# Nanobody mutations against a DUF4160 domain-containing protein

Target, a DUF4160 domain-containing protein from Oscillatoriophycideae: MPTVLREQGYRIVIYPNDHQPAHVHVLKAGGEIKVDISKLDEIQVIEVVKMKNKEALTALNLVIKNQKLLLSKWEEIHG

Starting nanobody, numbered sequentially along the chain: QVQLVESGGGLVQAGGSLRLSCAASGSIRNFPLVGWYRQAPGKQREVVATSNKFGIPIYADSVKGRFTISRDNDKNTVDLQMNNLKPEDTADYYCRAMKYTASLEQYDYWGQGTQVTVSS

Computed backbone of the complex, before any changes:
């Protein structure tokens, strides 16, 4: 798993074979949320799988906190 | 519900400065994103600067180094210091606060706007 960040028991992952728009996968305890990070002012949920809303909101806050880093990592991988 | 009221717009000479202020009627402490947007005549609204709930700002390329966003969660204000203003900064400026609903959808609050005119 190409993990780019670990925080609070969450793993933020960017897969090499994912397509535009820029997005990340946030994993916790068998659950997953896919989050679109392609717009500076919009951090939107694409999909939630086996993750409760409280965990999903925590995951969203982690993506928001690290948006600059995650966009930089996306560009490094998909450039 | 949160209401946003912008102030500080006006007419300024190129090279001058203005400070825009956005006052929220309630707490913005837990809003994931707040920011300033602008719309010039005949153009689409564009993001100028945002500040997340962790105090991390992001700026449009056209304003980097000239504008500074400040978020004060105690006063419930979002300010935009605009320095070295150029005629192309002329626009209506809007404050935005975004929150997630219980179903994880984005919900936006917008102010009424304040006009900035930069003369050469």
């Amino acid at each position: 798993m190409p993990t780019v960040l670990r925080e609070q028991g969450y793993r933020i992952v960017i897969y090499p074979n994912d397509h535009q728009p820029a997005h990340v996968h946030v994993l916790k305890a068998g659950g997953e949320i896919k989050v679109d990070i392609s717009k500076l002012d919009e951090i939107q949920v694409i999909e939630v799988v086996k993750m409760k809303n409280k965990e999903a909101l925590t995951a969203l806050n982690l993506v928001i906190k690290n948006q600059k880093l995650l966009l930089s990592k996306w560009e490094e991988i998909h450039g | 519900q949160v209401q946003l009221v912008e102030s500080g717009g006006g007419l300024v000479q190129a090279g001058g400065s203005l400070r825009l202020s956005c006052a929220a009627s309630g707490s913005i402490r837990n809003f994931p994103l707040v920011g300033w947007y602008r719309q010039a005549p005949g153009k689409q609204r564009e993001v100028v600067a945002t500040s997340n709930k962790f105090g991390i700002p992001i700026y449009a390329d056209s304003v980097k180094g000239r504008f500074t966003i400040s978020r004060d969660n105690d006063k419930n204000t979002v300010d935009l210091q605009m320095n070295n203003l150029k005629p192309e900064d002329t626009a209506d400026y809007y404050c935005r606060a975004m929150k997630y609903t219980a179903s994880l959808e984005q919900y936006d609050y917008w102010g009424q706007g304040t006009q900035v005119t930069v003369s050469s």

All structures and binding outcomes were computed, and none was tested experimentally.

## Pro32Gln, Ile56Glu and Ile58Met

These mutations improved predicted target engagement over the starting design. In CDR1, Pro32 had only grazed target Ile64, whereas Gln32 packed against it and hydrogen-bonded to Asn61. In CDR2, Glu56 settled against target Lys68, plausibly helped by their opposite charges, while Met58 kept target Leu40 but exchanged Gln67 and Lys68 for Asp41. Binder Tyr100 also gained contact with target Val45, although Arg96 lost its salt bridge to target Asp41. The individual contributions were not separated, and the candidate became the parent.

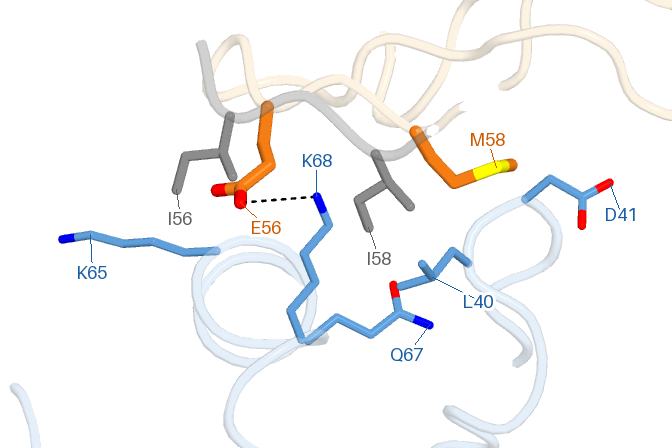
Ile58Met and Ile56Glu near target Leu40, Asp41 and Lys68, with old side chains gray, new ones orange and target residues blue. The close-ups each come from a single predicted structure, whose polar contacts are dashed; the discussion ignores those that don't recur across predictions.

## Leu33Tyr, Asn52Asp and Arg96Tyr

Predicted affinity fell sharply, and no reliable pose emerged. In the parent, Leu33 touched target Asp41, Asn52 touched Ile64, and CDR3's Arg96 bonded to the Asp41 backbone and paired with Glu42. Removing a positive charge beside this acidic loop while adding a negative one was probably unfavorable.

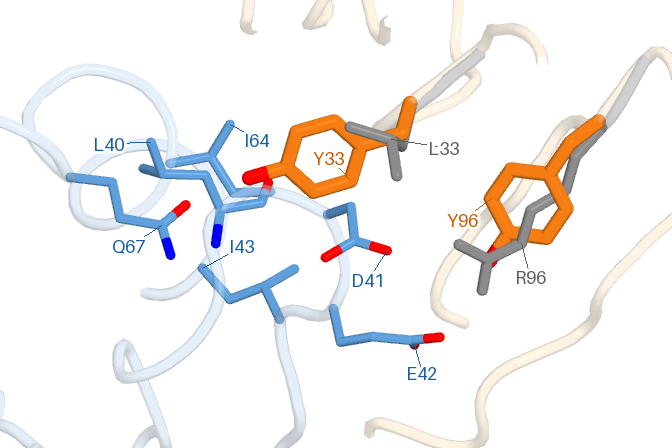
Leu33Tyr and Arg96Tyr, overlaid on the parent's pose near target Asp41 and Glu42.

## Leu33Ile, Arg96Thr and Leu104Arg

This candidate was a large predicted regression and adopted a different pose. Ile33 moved from target Asp41 to Leu60 and Ile64, and the short, neutral Thr96 held no persistent contact. Arg104 merely brushed target Val45 and Ile46, abandoning the nonpolar Ala56 and Leu57 that leucine had covered.

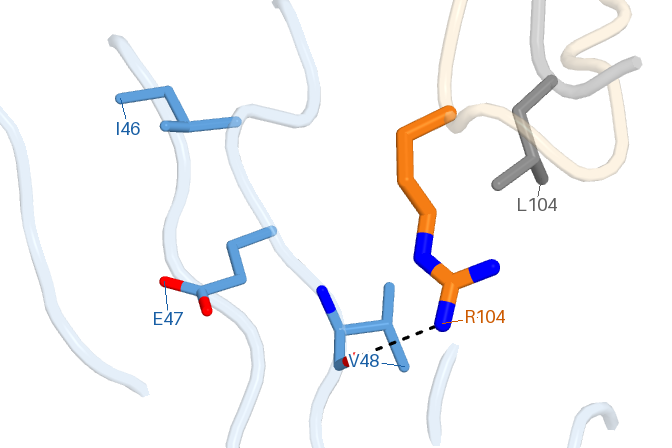
Leu104Arg near target Ile46, Glu47 and Val48, with the parent overlaid on the new pose.

## Leu33Phe, Arg96Ile and Tyr100Arg

The binder ended up with far weaker predicted binding and no dependable pose. Besides altering both residues at the acidic loop, the mutations removed CDR3's Tyr100, which had hydrogen-bonded to the target backbone at Ile43 and Val45 and lain against Val45 and Leu60. A charged side chain seemed ill suited to that nonpolar surface.

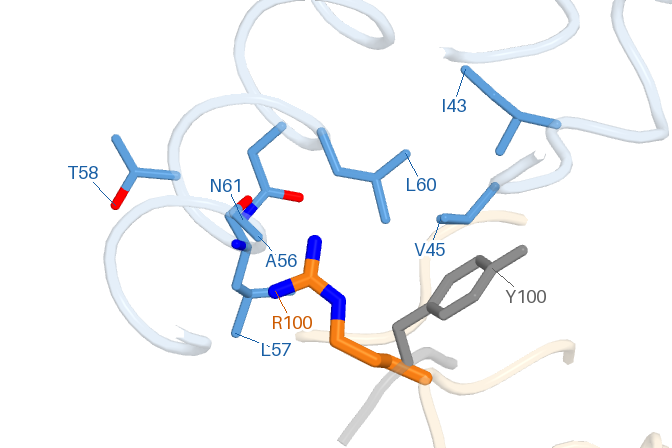
Tyr100Arg, overlaid on the parent's pose near target Ile43, Val45 and Leu60.

## Met98Ile and Gln106Met

The effect on modelled engagement was a steep reduction, leaving the pose uncertain. Within CDR3, Met98 had scarcely reached target Ile43, while Gln106 had made a hydrogen bond to target Gln44 that methionine could not reproduce. These modest contacts did not fully explain so large a loss.

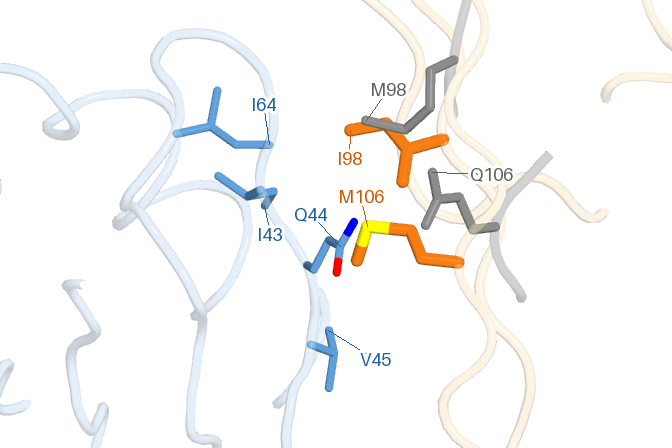
Gln106Met and Met98Ile near target Ile43, Gln44 and Val45.

## Phe54Asp and Arg96Ala

Expected affinity worsened greatly, and the binder could not be placed with confidence. CDR2's Phe54 had rested on the target helix at Asn61, Ile64 and Lys65, a broad contact that a small carboxylate would struggle to replace. Alanine simultaneously removed the charge facing target Glu42.

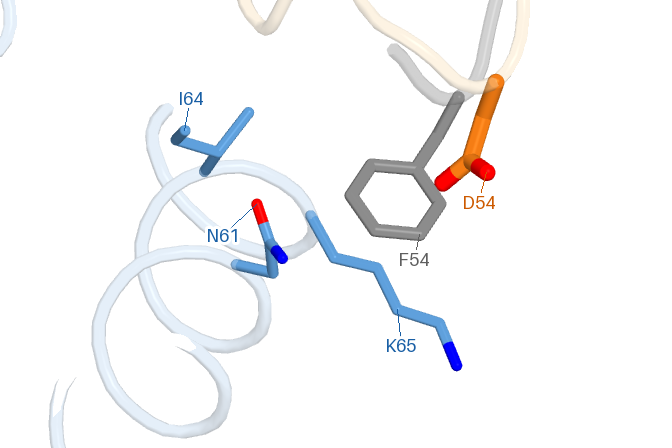
Phe54Asp, overlaid on the parent's pose near target Asn61, Ile64 and Lys65.

## Gln32Asn and Ala102Leu

This pair marked a large predicted step back from the parent. The shorter Asn32 still hydrogen-bonded to target Asn61 but lost Ile64, as did binder Asn52. Leu102 gained a backbone hydrogen bond to target Asn53, which alanine had only skimmed. Framework contacts also shifted, with Tyr37 losing a hydrogen bond to target Asp41 and Thr50 gaining one. Looser packing around target Ile64 may have contributed.

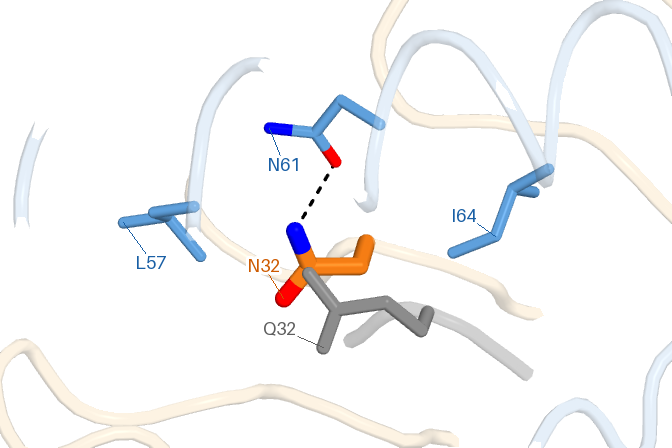
Gln32Asn near target Leu57, Asn61 and Ile64.

## Leu33Arg, Ala102Pro and Leu104Met

The binder was predicted to bind about as well as before. Arg33 stayed against target Asp41 and added hydrogen bonds to Gln67 and the Leu40 backbone. Pro102 leaned on target Asn53, and Met104 extended leucine's nonpolar contact to target Val48. The loss of binder Arg96's hydrogen bond to the Asp41 backbone may have offset these additions. The parent was retained.

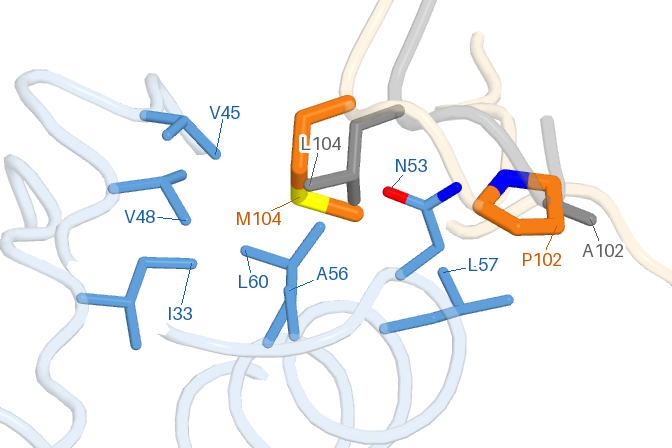
Leu104Met and Ala102Pro near target Val48, Asn53, Ala56 and Leu57.

## Leu33Ile and Gln106Arg

Predicted engagement improved relative to the parent. Ile33 contacted target Glu42 as well as Asp41, and Arg106 replaced glutamine's hydrogen bond to target Gln44 with a salt bridge to Glu42. Binder Leu104 reached target Asn53, while Tyr100 lost its bond to the target Ile43 backbone. Closer packing and added positive charge both plausibly suited the acidic loop, and this candidate became the parent.

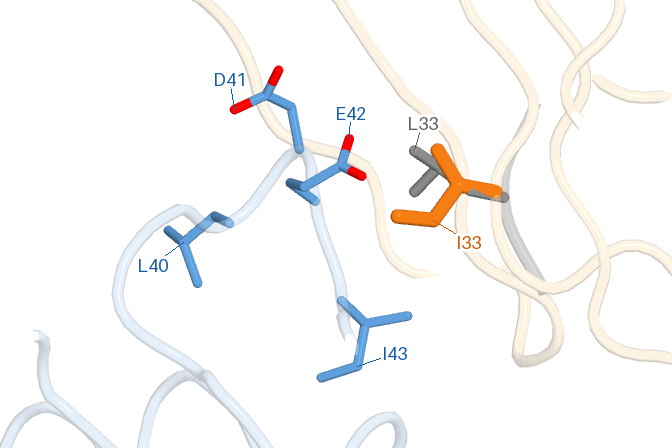
Leu33Ile near target Leu40, Asp41, Glu42 and Ile43.

## Phe54Ile and Thr101Leu

Computed affinity dropped steeply, with no trustworthy pose. CDR3's Thr101 had been only marginally in contact with target Leu57, so the more evident loss was the Phe54 ring. Isoleucine preserved hydrophobicity but perhaps lacked the breadth to span target Asn61, Ile64 and Lys65.

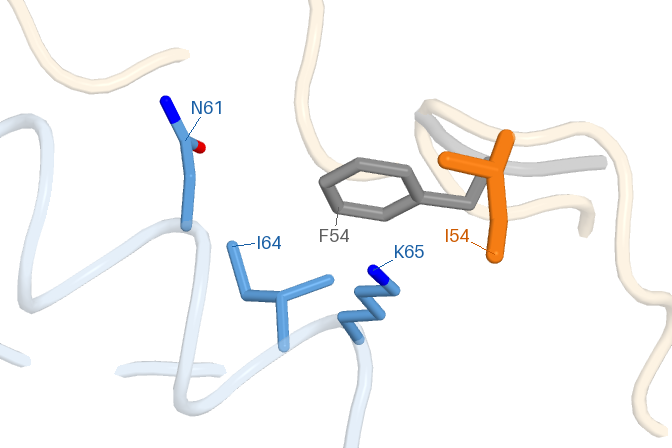
Phe54Ile, overlaid on the parent's pose near target Asn61, Ile64 and Lys65.

## Gln32Asn, Thr50Asp and Met58Arg

The combination was a major predicted regression. Here Asn32 preserved glutamine's contacts with target Asn61 and Ile64. In CDR2, Asp50 lost threonine's contact with target Asp41, and Arg58 left Leu40 and Asp41 to hydrogen-bond with Gln67 and the Ile64 backbone. Binder Ile33 and Tyr37 also lost contacts with the acidic loop, suggesting that repulsion between Asp50 and target Asp41 helped loosen it.

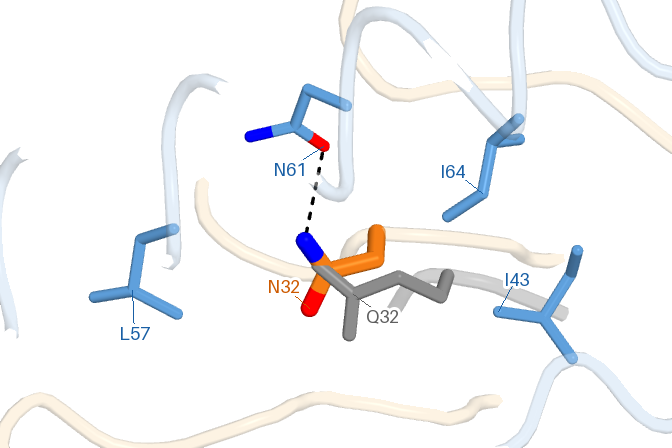
Gln32Asn near target Ile43, Leu57, Asn61 and Ile64.

## Ile33Leu and Lys53Arg

With these mutations, predicted binding ended up weaker. Leu33 kept target Asp41 but gave up Glu42, while CDR2's Arg53 lay against target Asn61, which lysine had hardly reached. The result was consistent with isoleucine fitting the loop better, although a cost from Arg53 could not be excluded.

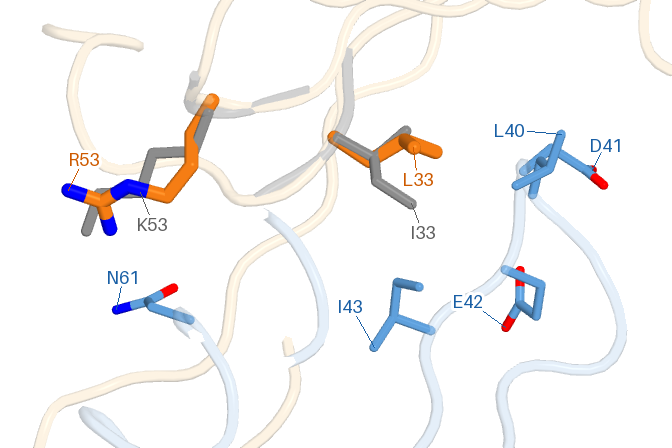
Ile33Leu and Lys53Arg near target Asp41, Glu42 and Asn61.

## Phe54Asn, Pro57Arg and Tyr100Leu

Modelled engagement was greatly reduced, and no convincing pose remained. The binder lost its aromatic rings against the target helix and Val45, and Leu100 had no hydroxyl to offer the Val45 backbone. Pro57 had hydrogen-bonded through its backbone to target Lys68, where arginine may have introduced repulsion.

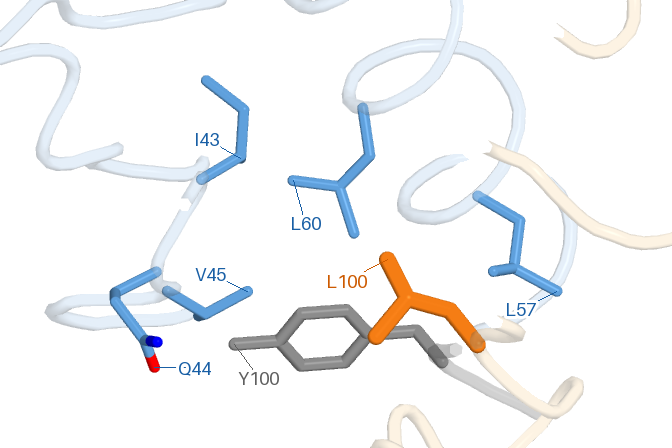
Tyr100Leu near target Ile43, Val45 and Leu60.

## Lys53Met, Met98Ile and Ser103Gly

Predicted affinity was maintained. Met53 packed against target Asn61 and Ile98 against Glu42, where both predecessors had made only glancing target contacts. Gly103, like serine, stayed at the fringe of target Asn53. Binder Tyr100 regained the target Ile43 backbone, while Arg96 lost that of Asp41. Tolerance of Ile98 here hinted that Gln106Met had caused the earlier loss, though the parents differed. The mutations were not carried forward.

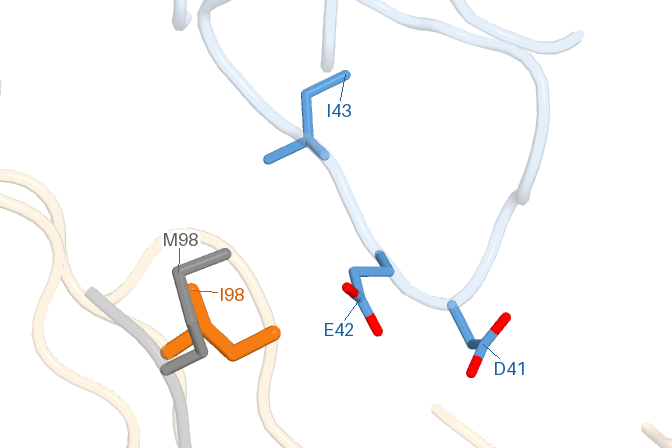
Met98Ile near target Asp41, Glu42 and Ile43.

## Ile33Thr and Phe54Leu

This candidate fell far behind the parent in predicted binding. Thr33 left target Asp41 and Glu42 and only brushed Ile64, while Leu54 retained just Lys65 of phenylalanine's partners. Binder Tyr37 and Pro57 lost hydrogen bonds to target Asp41 and Lys68, respectively. The smaller side chains apparently supported the loop and helix less well.

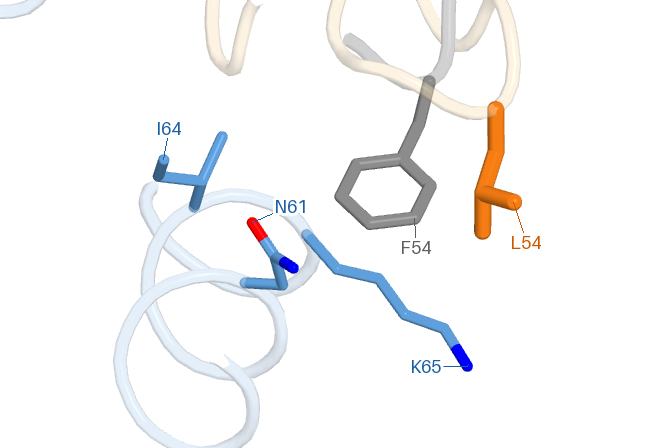
Phe54Leu near target Asn61, Ile64 and Lys65.

## Tyr100Thr and Ala102Leu

The binder was left with much poorer expected binding and an unresolved pose. Threonine was probably too short to reproduce tyrosine's bond to the target Val45 backbone and its packing on Leu60. Leu102 added bulk near target Asn53 and Leu57, and had also appeared in an earlier weakened candidate.

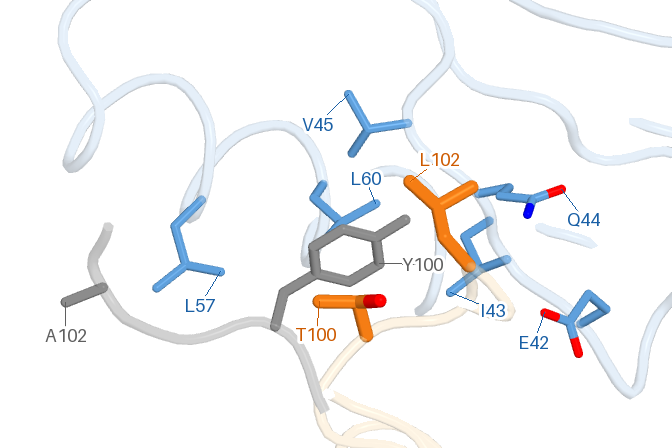
Tyr100Thr and Ala102Leu, overlaid on the parent's pose near target Val45, Leu57 and Leu60.

## The final design

The best design carried Pro32Gln, Leu33Ile, Ile56Glu, Ile58Met and Gln106Arg. It was predicted to bind far better than the starting nanobody, through a confidently modelled interface.

Final sequence: QVQLVESGGGLVQAGGSLRLSCAASGSIRNFQIVGWYRQAPGKQREVVATSNKFGEPMYADSVKGRFTISRDNDKNTVDLQMNNLKPEDTADYYCRAMKYTASLERYDYWGQGTQVTVSS

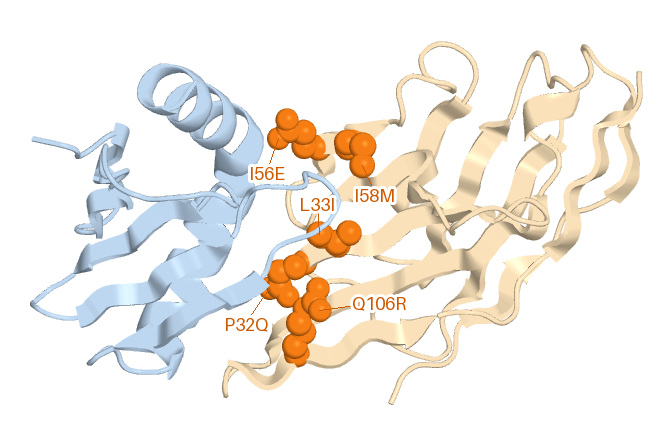
The final complex, with the target pale blue, the binder pale orange and mutated side chains as orange spheres.

## What the target favors

At the target's Asp41–Glu42 loop, the predictions favored positive charge from binder Arg96 and Arg106, hydrogen bonding from Tyr37, and packing from Ile33, Val47, Thr50 and Met58. Binder Asp108 remained near Glu42, a possible source of repulsion.

Along the target helix from Asn61 to Lys68, they favored a polar Gln32, an aromatic Phe54, the Pro57 backbone and an acidic Glu56, which formed a salt bridge with Lys68 in the final model. Target Val45 and Leu60 suited binder Tyr100, with its ring and hydroxyl, while target Ala56 and Leu57 accepted leucine or methionine at binder position 104.

The predictions argued against replacing binder Phe54, Arg96 or Tyr100, since every candidate that did so fared far worse. They also disfavored added acid near target Asp41, and binder Asn32 or Leu102. Because mutations were always combined, these preferences remained inferences from recurring patterns.